Student: What surface of the target does the binder cover?

Tutor: The target is a DUF3793 domain-containing protein from an unclassified Candidatus Epulonipiscium. The minibinder spans a hydrophobic patch bordered by lysines and aromatic residues, and its tail follows a strand. Every structure and binding effect here is predicted by computation, not measured.

Student: The target sequence is: MLASEIKNLMKYFPNNNLICEKAGTIISGVKSLEILNVDSSTYAILSGLNLPIEIRFVRPVGSNVQIIMYNPQTLNELLLSDNRINYLRELSYPEHYYLESYINTLIENINSSKTFPHEIGFFIGYTMKDVLAYMGIEDSPYVKTLGWNMYGDTTESEKLYYKILDVKNQIKFILNCTTMSA

The starting binder, our first reference, is: MEEEYLEGLDEEEKEELEELKKLLKKAYQDDDLEFFDLMMLAKEYLKKKGKSEDYYKFLYDYFQDNLVVVKDE

In silico complex, binder last:
């Protein structure tokens, strides 16, 4: 399943392994959301594909565009976990939870703020402990950076990091095997 | 905006900023860190160095607008 989706992406992005890896990571669900800047043709291609992920326009960035890619199933599960909705309500997100309304609010906040809304950390898929500490909501000491900033007891954070790394390595392997077959 | 932030920096601080820009851009392009992760790392680095919040906001604005997923070329 992941391999077939990566091969499909490579048909449209034969010279852009990085976009295939980033989209593949979201397709796998090991990360629920990513924000990135791409050129207009990349955005048009991604938006036109029938992928098991959603592509949303955020804003223009010079001659490029900023987009969000998210896995609707895993992101919905993530937002319903770890009391994330209550933290987002404190940031004036809608009282009634609906995934699309929360994505709309995130995009609106990106567009209306002079600084990037750091609450995007609730959407990405990292451990809640690390997100809360990074935002200054909880007082946990910084310990190390391994993929992201890890705070306090890093046991669960490191397990998640290695799970993400394993998926990324699987995608890189698929990309290399497909390239060698062509 | 870059010029505004740079007015208050001495030559050592300007060199540090340019080296940090290069490091973060390379980390992003090599797919070692994602954009949000880069900014989290930069925040801790700048805090350790005793830099003001304005330094972080400048880097955030710069990278928000200047990191692009580029094709293999």
């Amino acid at each position: 399943m992941l391999a077939s989706e990566i091969k499909n992406l490579m048909k449209y992005f034969p010279n852009n392994n990085l976009i295939c890896e980033k989209a593949g990571t979201i397709i796998s669900g090991v990360k629920s959301l990513e924000i990135l800047n791409v050129d207009s043709s990349t955005y048009a291609i991604l938006s036109g594909l029938n992928l098991p992920i959603e592509i949303r326009f955020v804003r223009p960035v010079g001659s490029n565009v900023q987009i969000i890619m998210y896995n609707p199933q895993t992101l919905n599960e993530l937002l319903l976990s770890d009391n994330r909705i209550n933290y987002l309500r404190e940031l004036s997100y809608p009282e009634h939870y609906y995934l699309e309304s929360y994505i709309n609010t995130l995009i609106e906040n990106i567009n209306s703020s002079k600084t990037f809304p750091h609450e995007i950390g609730f959407f990405i898929g990292y451990t809640m402990k690390d997100v809360l500490a990074y935002m200054g909501i909880e007082d946990s000491p910084y310990v190390k950076t391994l993929g992201w900033n890890m705070y306090g007891d890093t046991t669960e954070s490191e397990k998640l990091y290695y799970k993400i790394l394993d998926v990324k390595n699987q995608i890189k392997f698929i990309l290399n095997c497909t390239t060698m077959s062509a | 905006m870059e010029e505004e932030y740079l007015e208050g920096l001495d030559e050592e601080e300007k060199e540090e900023l340019e080296e940090l820009k290069k490091l973060l851009k390379k980390a992003y392009q090599d797919d070692d860190l994602e954009f949000f992760d880069l900014m989290m790392l930069a925040k801790e680095y700048l805090k350790k160095k005793g830099k003001s919040e304005d330094y972080y906001k400048f880097l955030y604005d710069y990278f928000q607008d200047n990191l692009v997923v580029v094709k293999d070329e």

What happens in round one, with Q64E?

Tutor: Binder Q64, in helix 4, hydrogen-bonds to target N37 and Q66. Predicted binding is essentially unchanged, so the reference stays. Glutamate gains a salt bridge to target R59 and touches V61 but loses the Q66 bond, perhaps an even trade.

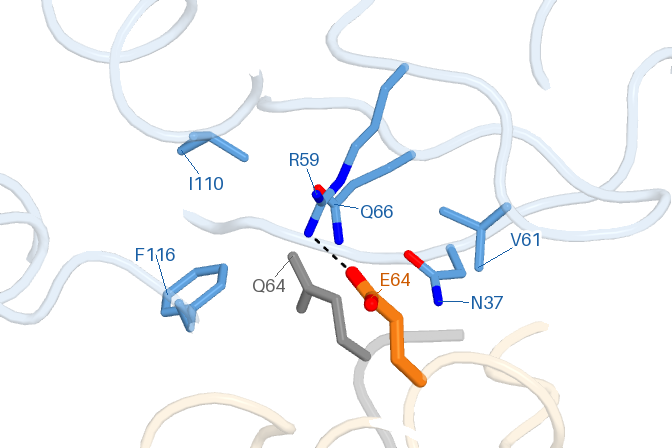
Q64E near target N37, R59 and Q66, with the old side chain gray, the new one orange and target residues blue. Here and below, any dashes link polar atoms that lie close in one sampled model; the text counts only contacts that most of the models share.

Student: What about L41P?

Tutor: Binder L41, in helix 3, rests against target T145. Proline is predicted to diminish binding, and no reliable pose emerges. Lacking a backbone NH, it probably disrupts the helix.

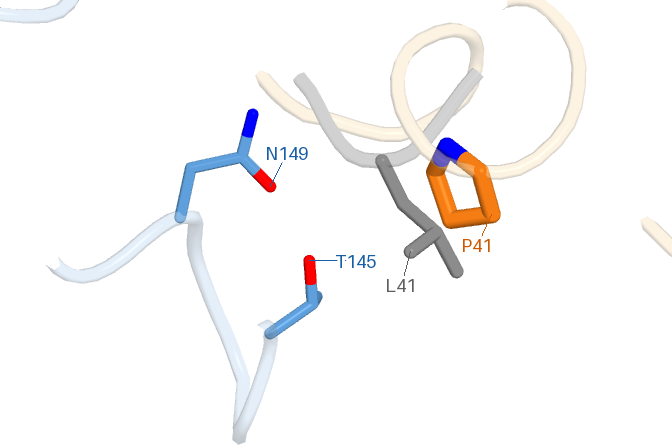
L41P beside target T145 and N149.

Student: And F36M?

Tutor: In the same helix, F36 nestles among target I120, G121, I124 and Y134. The mutation diminishes predicted binding and leaves the pose uncertain. Methionine is hydrophobic too, but a flexible chain may fill this patch less well than a flat ring.

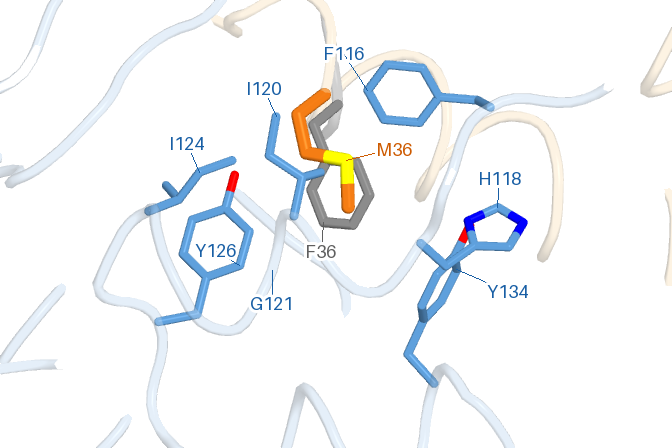
F36M among target I120, G121, I124 and Y134.

Student: What does L33F do?

Tutor: The binder's loop residue L33 touches target G147. Phenylalanine is expected to diminish binding. Without a trustworthy pose, I can only suggest that the ring is too bulky here.

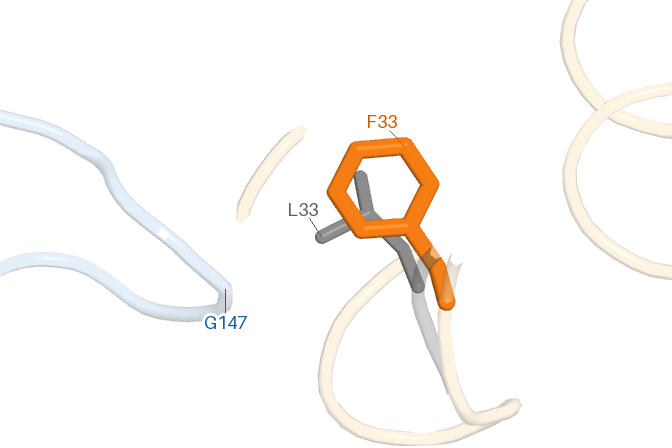
L33F next to target G147.

Student: Round five combines F35A, D37N and Y60N.

Tutor: In helix 3, F35 grazes target E34 and I35, while D37 hydrogen-bonds to target Y126 and contacts G147 and W148. In helix 4, Y60 lies against target T115 and F116. Together the mutations are predicted to diminish binding, with no dependable pose. Two rings and a charge disappear at once, so blame cannot be assigned.

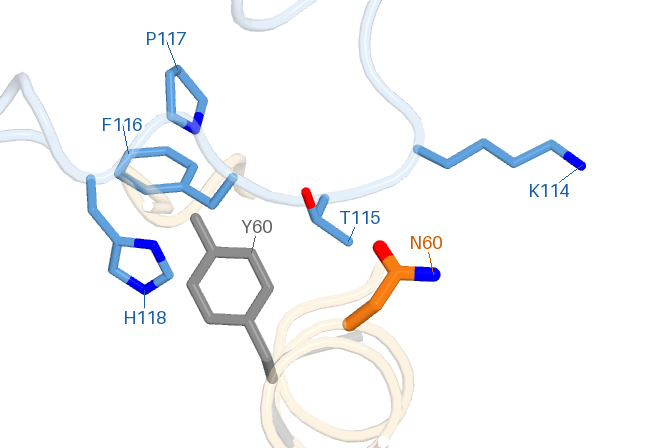
Y60N, overlaid on the earlier design's pose, near target T115 and F116.

Student: How about E34Q?

Tutor: The binder's E34, in a loop, forms salt bridges with target K22, K31 and K168, despite lying near the target's own E34. Predicted binding diminishes, and the placement becomes doubtful. Glutamine is similar in size but neutral, suggesting that the lysines' attraction outweighs the neighboring acid's repulsion.

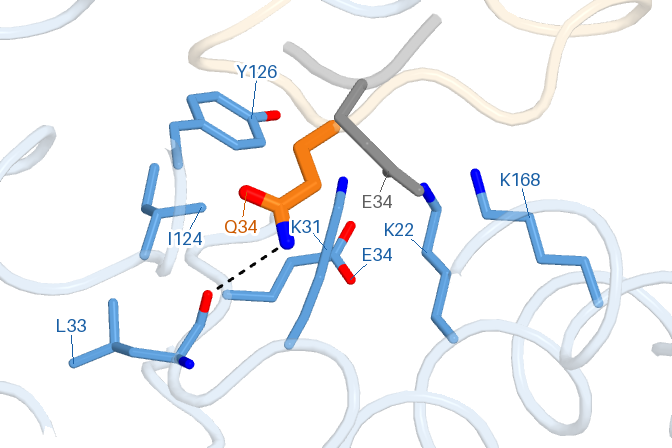
E34Q among target K22, K31, E34 and K168.

Student: Next come F36S, L67F and D72G.

Tutor: F36 occupies the hydrophobic patch. In the tail, L67 makes a backbone hydrogen bond to target N37, and D72 bonds to the backbone of target N15 and N17. This set is predicted to diminish binding and gives no convincing pose. Losing the ring could explain that, as with F36M, but the tail mutations may contribute.

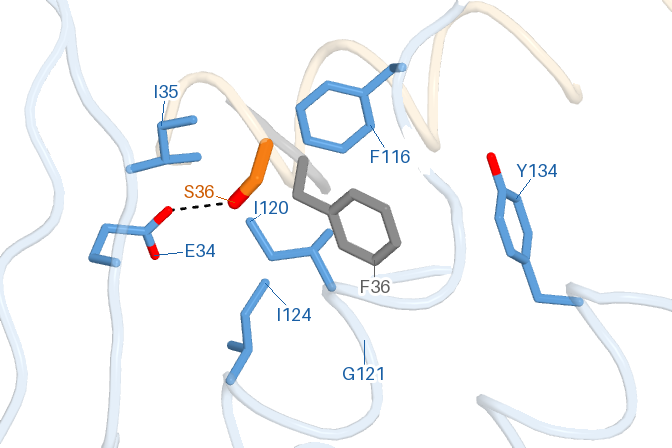
F36S facing target I120, I124 and Y134.

Student: What about E34D, K57Y and V69I?

Tutor: Binder E34 pairs with the three lysines, and K57, in helix 4, touches target T115. V69, in the tail, contacts target L18, I19, K22 and L36 and pairs backbones with N37. The trio is predicted to boost binding and becomes the reference. D34 keeps only the bridge to target K31, Y57 finds no steady partner, and I69 additionally reaches target V38. Binder Y28 also meets target K22. Fuller packing by isoleucine may help, but no mutation is isolated.

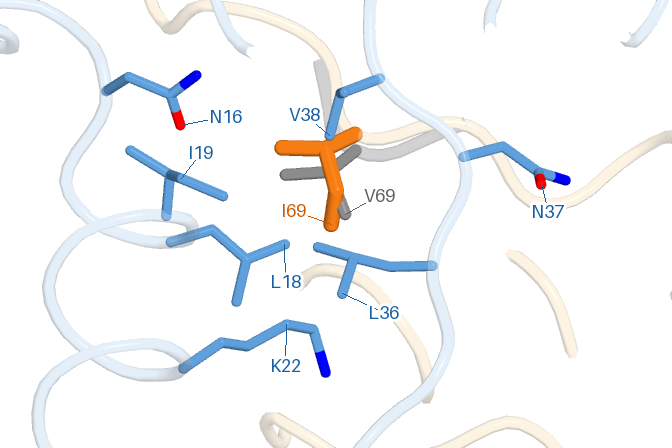
V69I beside target L18, I19, L36 and V38.

Student: And D34Q, F36W and E44A?

Tutor: D34 bridges to target K31, F36 sits in its patch, and E44, in helix 3, leans on target Y142. Predicted binding diminishes sharply, with no credible pose. Neutralizing position 34 and replacing F36 each hurt earlier, so both are suspects, though E44A may matter too.

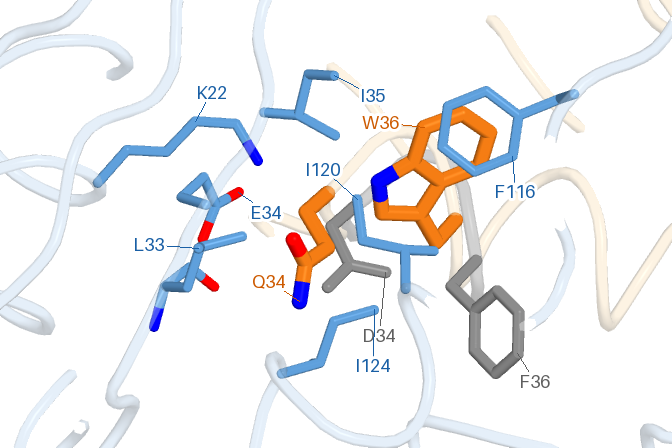
F36W and D34Q near target K22, E34, I120 and I124.

Student: What does Q29M do?

Tutor: Q29, in helix 2, only brushes target L18. Methionine is expected to boost binding, and it joins the reference. It too hardly touches L18. Elsewhere, binder D31 gains packing against target E21 and K22, while the tail gains and loses contacts. These shifts offer no clear explanation.

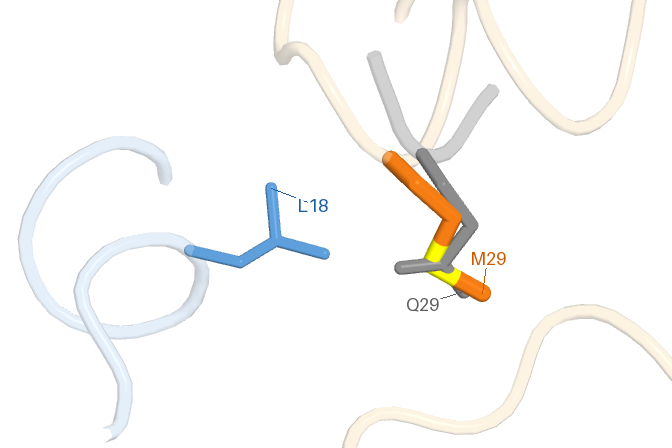
Q29M near target L18.

Student: Round eleven brings F36V, M40Q and E73D.

Tutor: F36 fills the patch. One turn along, M40 contacts target Y134, W148 and N149, while the terminal E73 skims target N15. The combination is predicted to diminish binding greatly, and its pose is unreliable. Shrinking one hydrophobic side chain and making its neighbor polar plausibly undermines the central packing, though their shares are unknown.

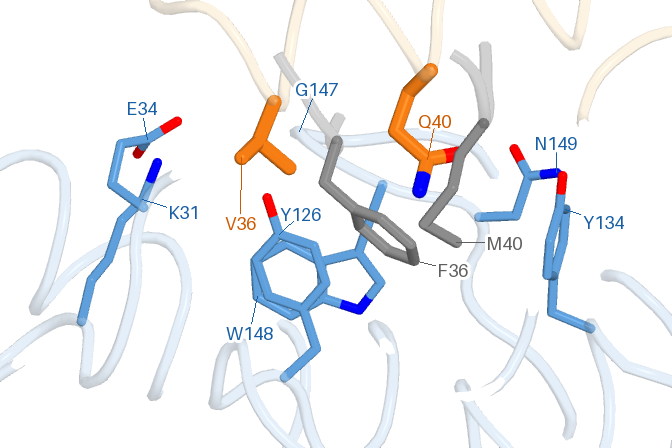
F36V and M40Q near target Y126, Y134, W148 and N149.

Student: How does K71E fare?

Tutor: K71, in the tail, makes backbone hydrogen bonds with target D39 and T42 and lies against S41 and I45. The reversal boosts predicted binding and is carried forward. E71 only grazes target N15 and N16, but binder I69 regains target L36, and D72 recovers its backbone pairing with target N15. The tail may settle better, although other contacts are lost.

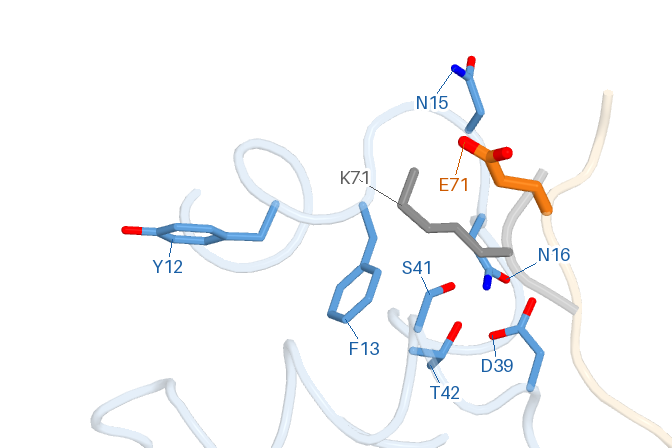
K71E near target N15, N16, D39 and T42.

Student: And M40F?

Tutor: In the current reference, M40 packs only against target Y134. Phenylalanine is predicted to boost binding, giving a new reference. It reaches target Y126, Y134, W148 and N149, while binder F36 gives up some contacts and gains target I35. A broad ring probably suits this aromatic cluster better than a thin chain.

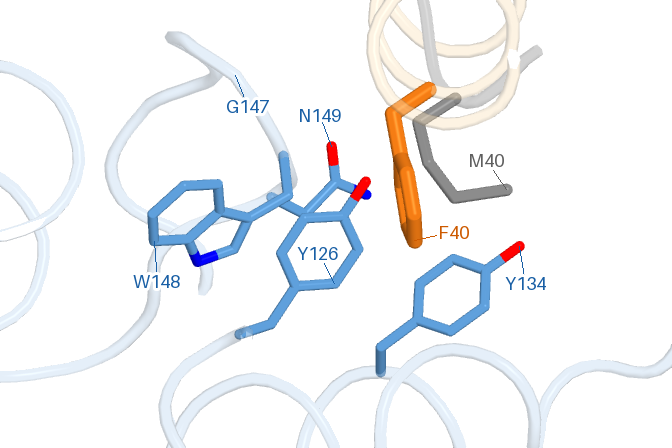
M40F among target Y126, Y134, W148 and N149.

Student: What about F40V?

Tutor: F40 spans that cluster. With valine, predicted binding diminishes steeply. V40 keeps only target Y134, and binder E44 loses target Y142. Valine is likely too short, and its branching also suits a helix poorly.

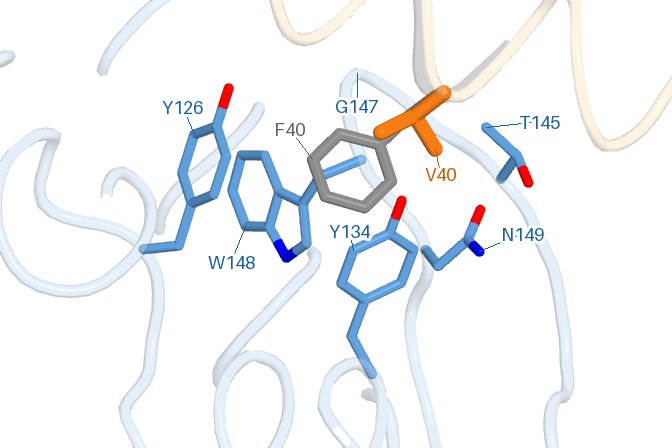
F40V facing target Y126, Y134 and W148.

Student: Then L33P, E44D and D72Q?

Tutor: L33 now makes a backbone hydrogen bond to target K22. E44 contacts target Y142 and T145 and hydrogen-bonds to N149, and D72 holds the target's N15 to N17 stretch. These mutations are expected to diminish binding heavily, leaving no clear pose. Proline may strain the loop, aspartate may fall short, or glutamine may loosen the tail; this round cannot separate them.

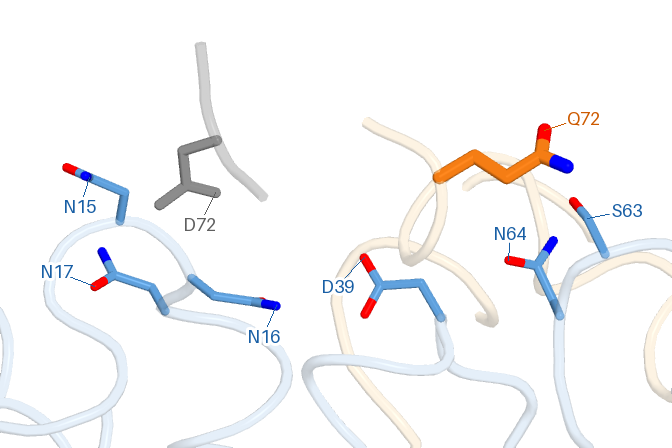
D72Q, overlaid on the earlier design's pose, near target N15, N16 and N17.

Student: What happens with L41V?

Tutor: L41 by now makes only glancing contact with target T145. Predicted binding holds about level, and the reference stays. Valine touches T145 just as lightly, suggesting that proline's earlier cost came from the backbone.

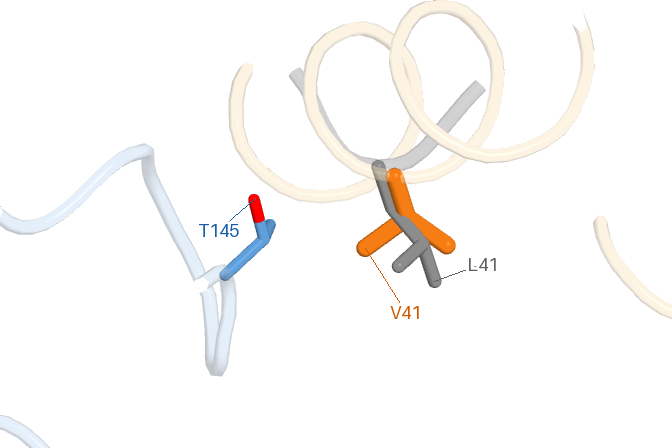
L41V beside target T145.

Student: And L33D?

Tutor: L33 bonds to target K22 through its backbone. Aspartate makes no appreciable difference to predicted binding and is not kept. That bond survives, so leucine's side chain seems dispensable, even though phenylalanine fared poorly earlier.

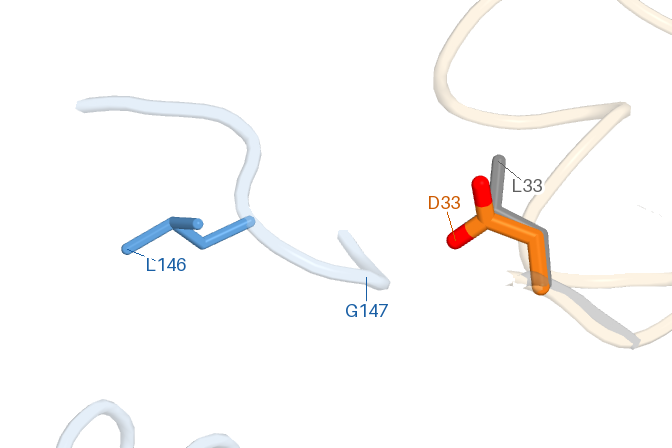
L33D near target L146 and G147.

Student: Which design is best overall?

Tutor: The reference from round thirteen, carrying Q29M, E34D, K57Y, V69I, K71E and M40F. Its modelled interface is confident, and its predicted binding is far better than the starting binder's.

Its sequence is: MEEEYLEGLDEEEKEELEELKKLLKKAYMDDDLDFFDLMFLAKEYLKKKGKSEDYYYFLYDYFQDNLVIVEDE

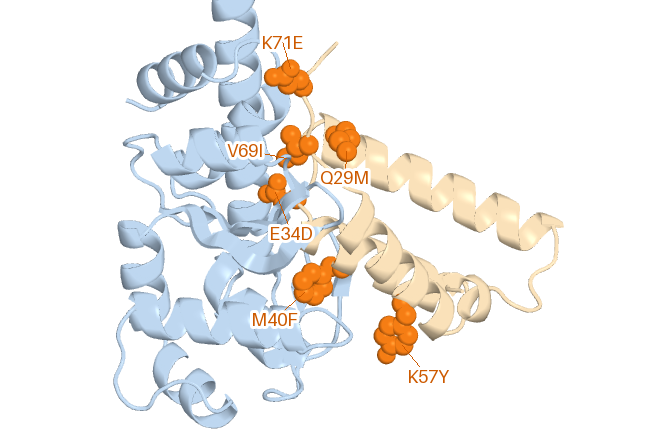
The final complex, with the target pale blue, the binder pale orange and side chains that differ from the start as orange spheres.

Student: So what does this target want from a binder?

Tutor: The predictions favor two phenylalanines on helix 3: F36 against target I35, F116, I120 and I124, and F40 against target Y126, Y134 and W148. They also favor an acid at binder position 34, where the final aspartate reaches target K22, K31 and K168.

The best model adds binder D31 and D37 beside those lysines, E44 bonded to target N149, and Y60 on target F116. In the tail, hydrophobic I69 pairs backbones with target N37, and D72 holds target N15. None of these is tested alone, so their side-chain needs are less certain. Methionine at 29 and glutamate at 71 are favored despite little direct contact.

Binder positions 33, 41 and 64 tolerate some change. The predictions argue against replacing F36, shrinking F40, neutralizing position 34, putting phenylalanine at 33, or placing proline within helix 3.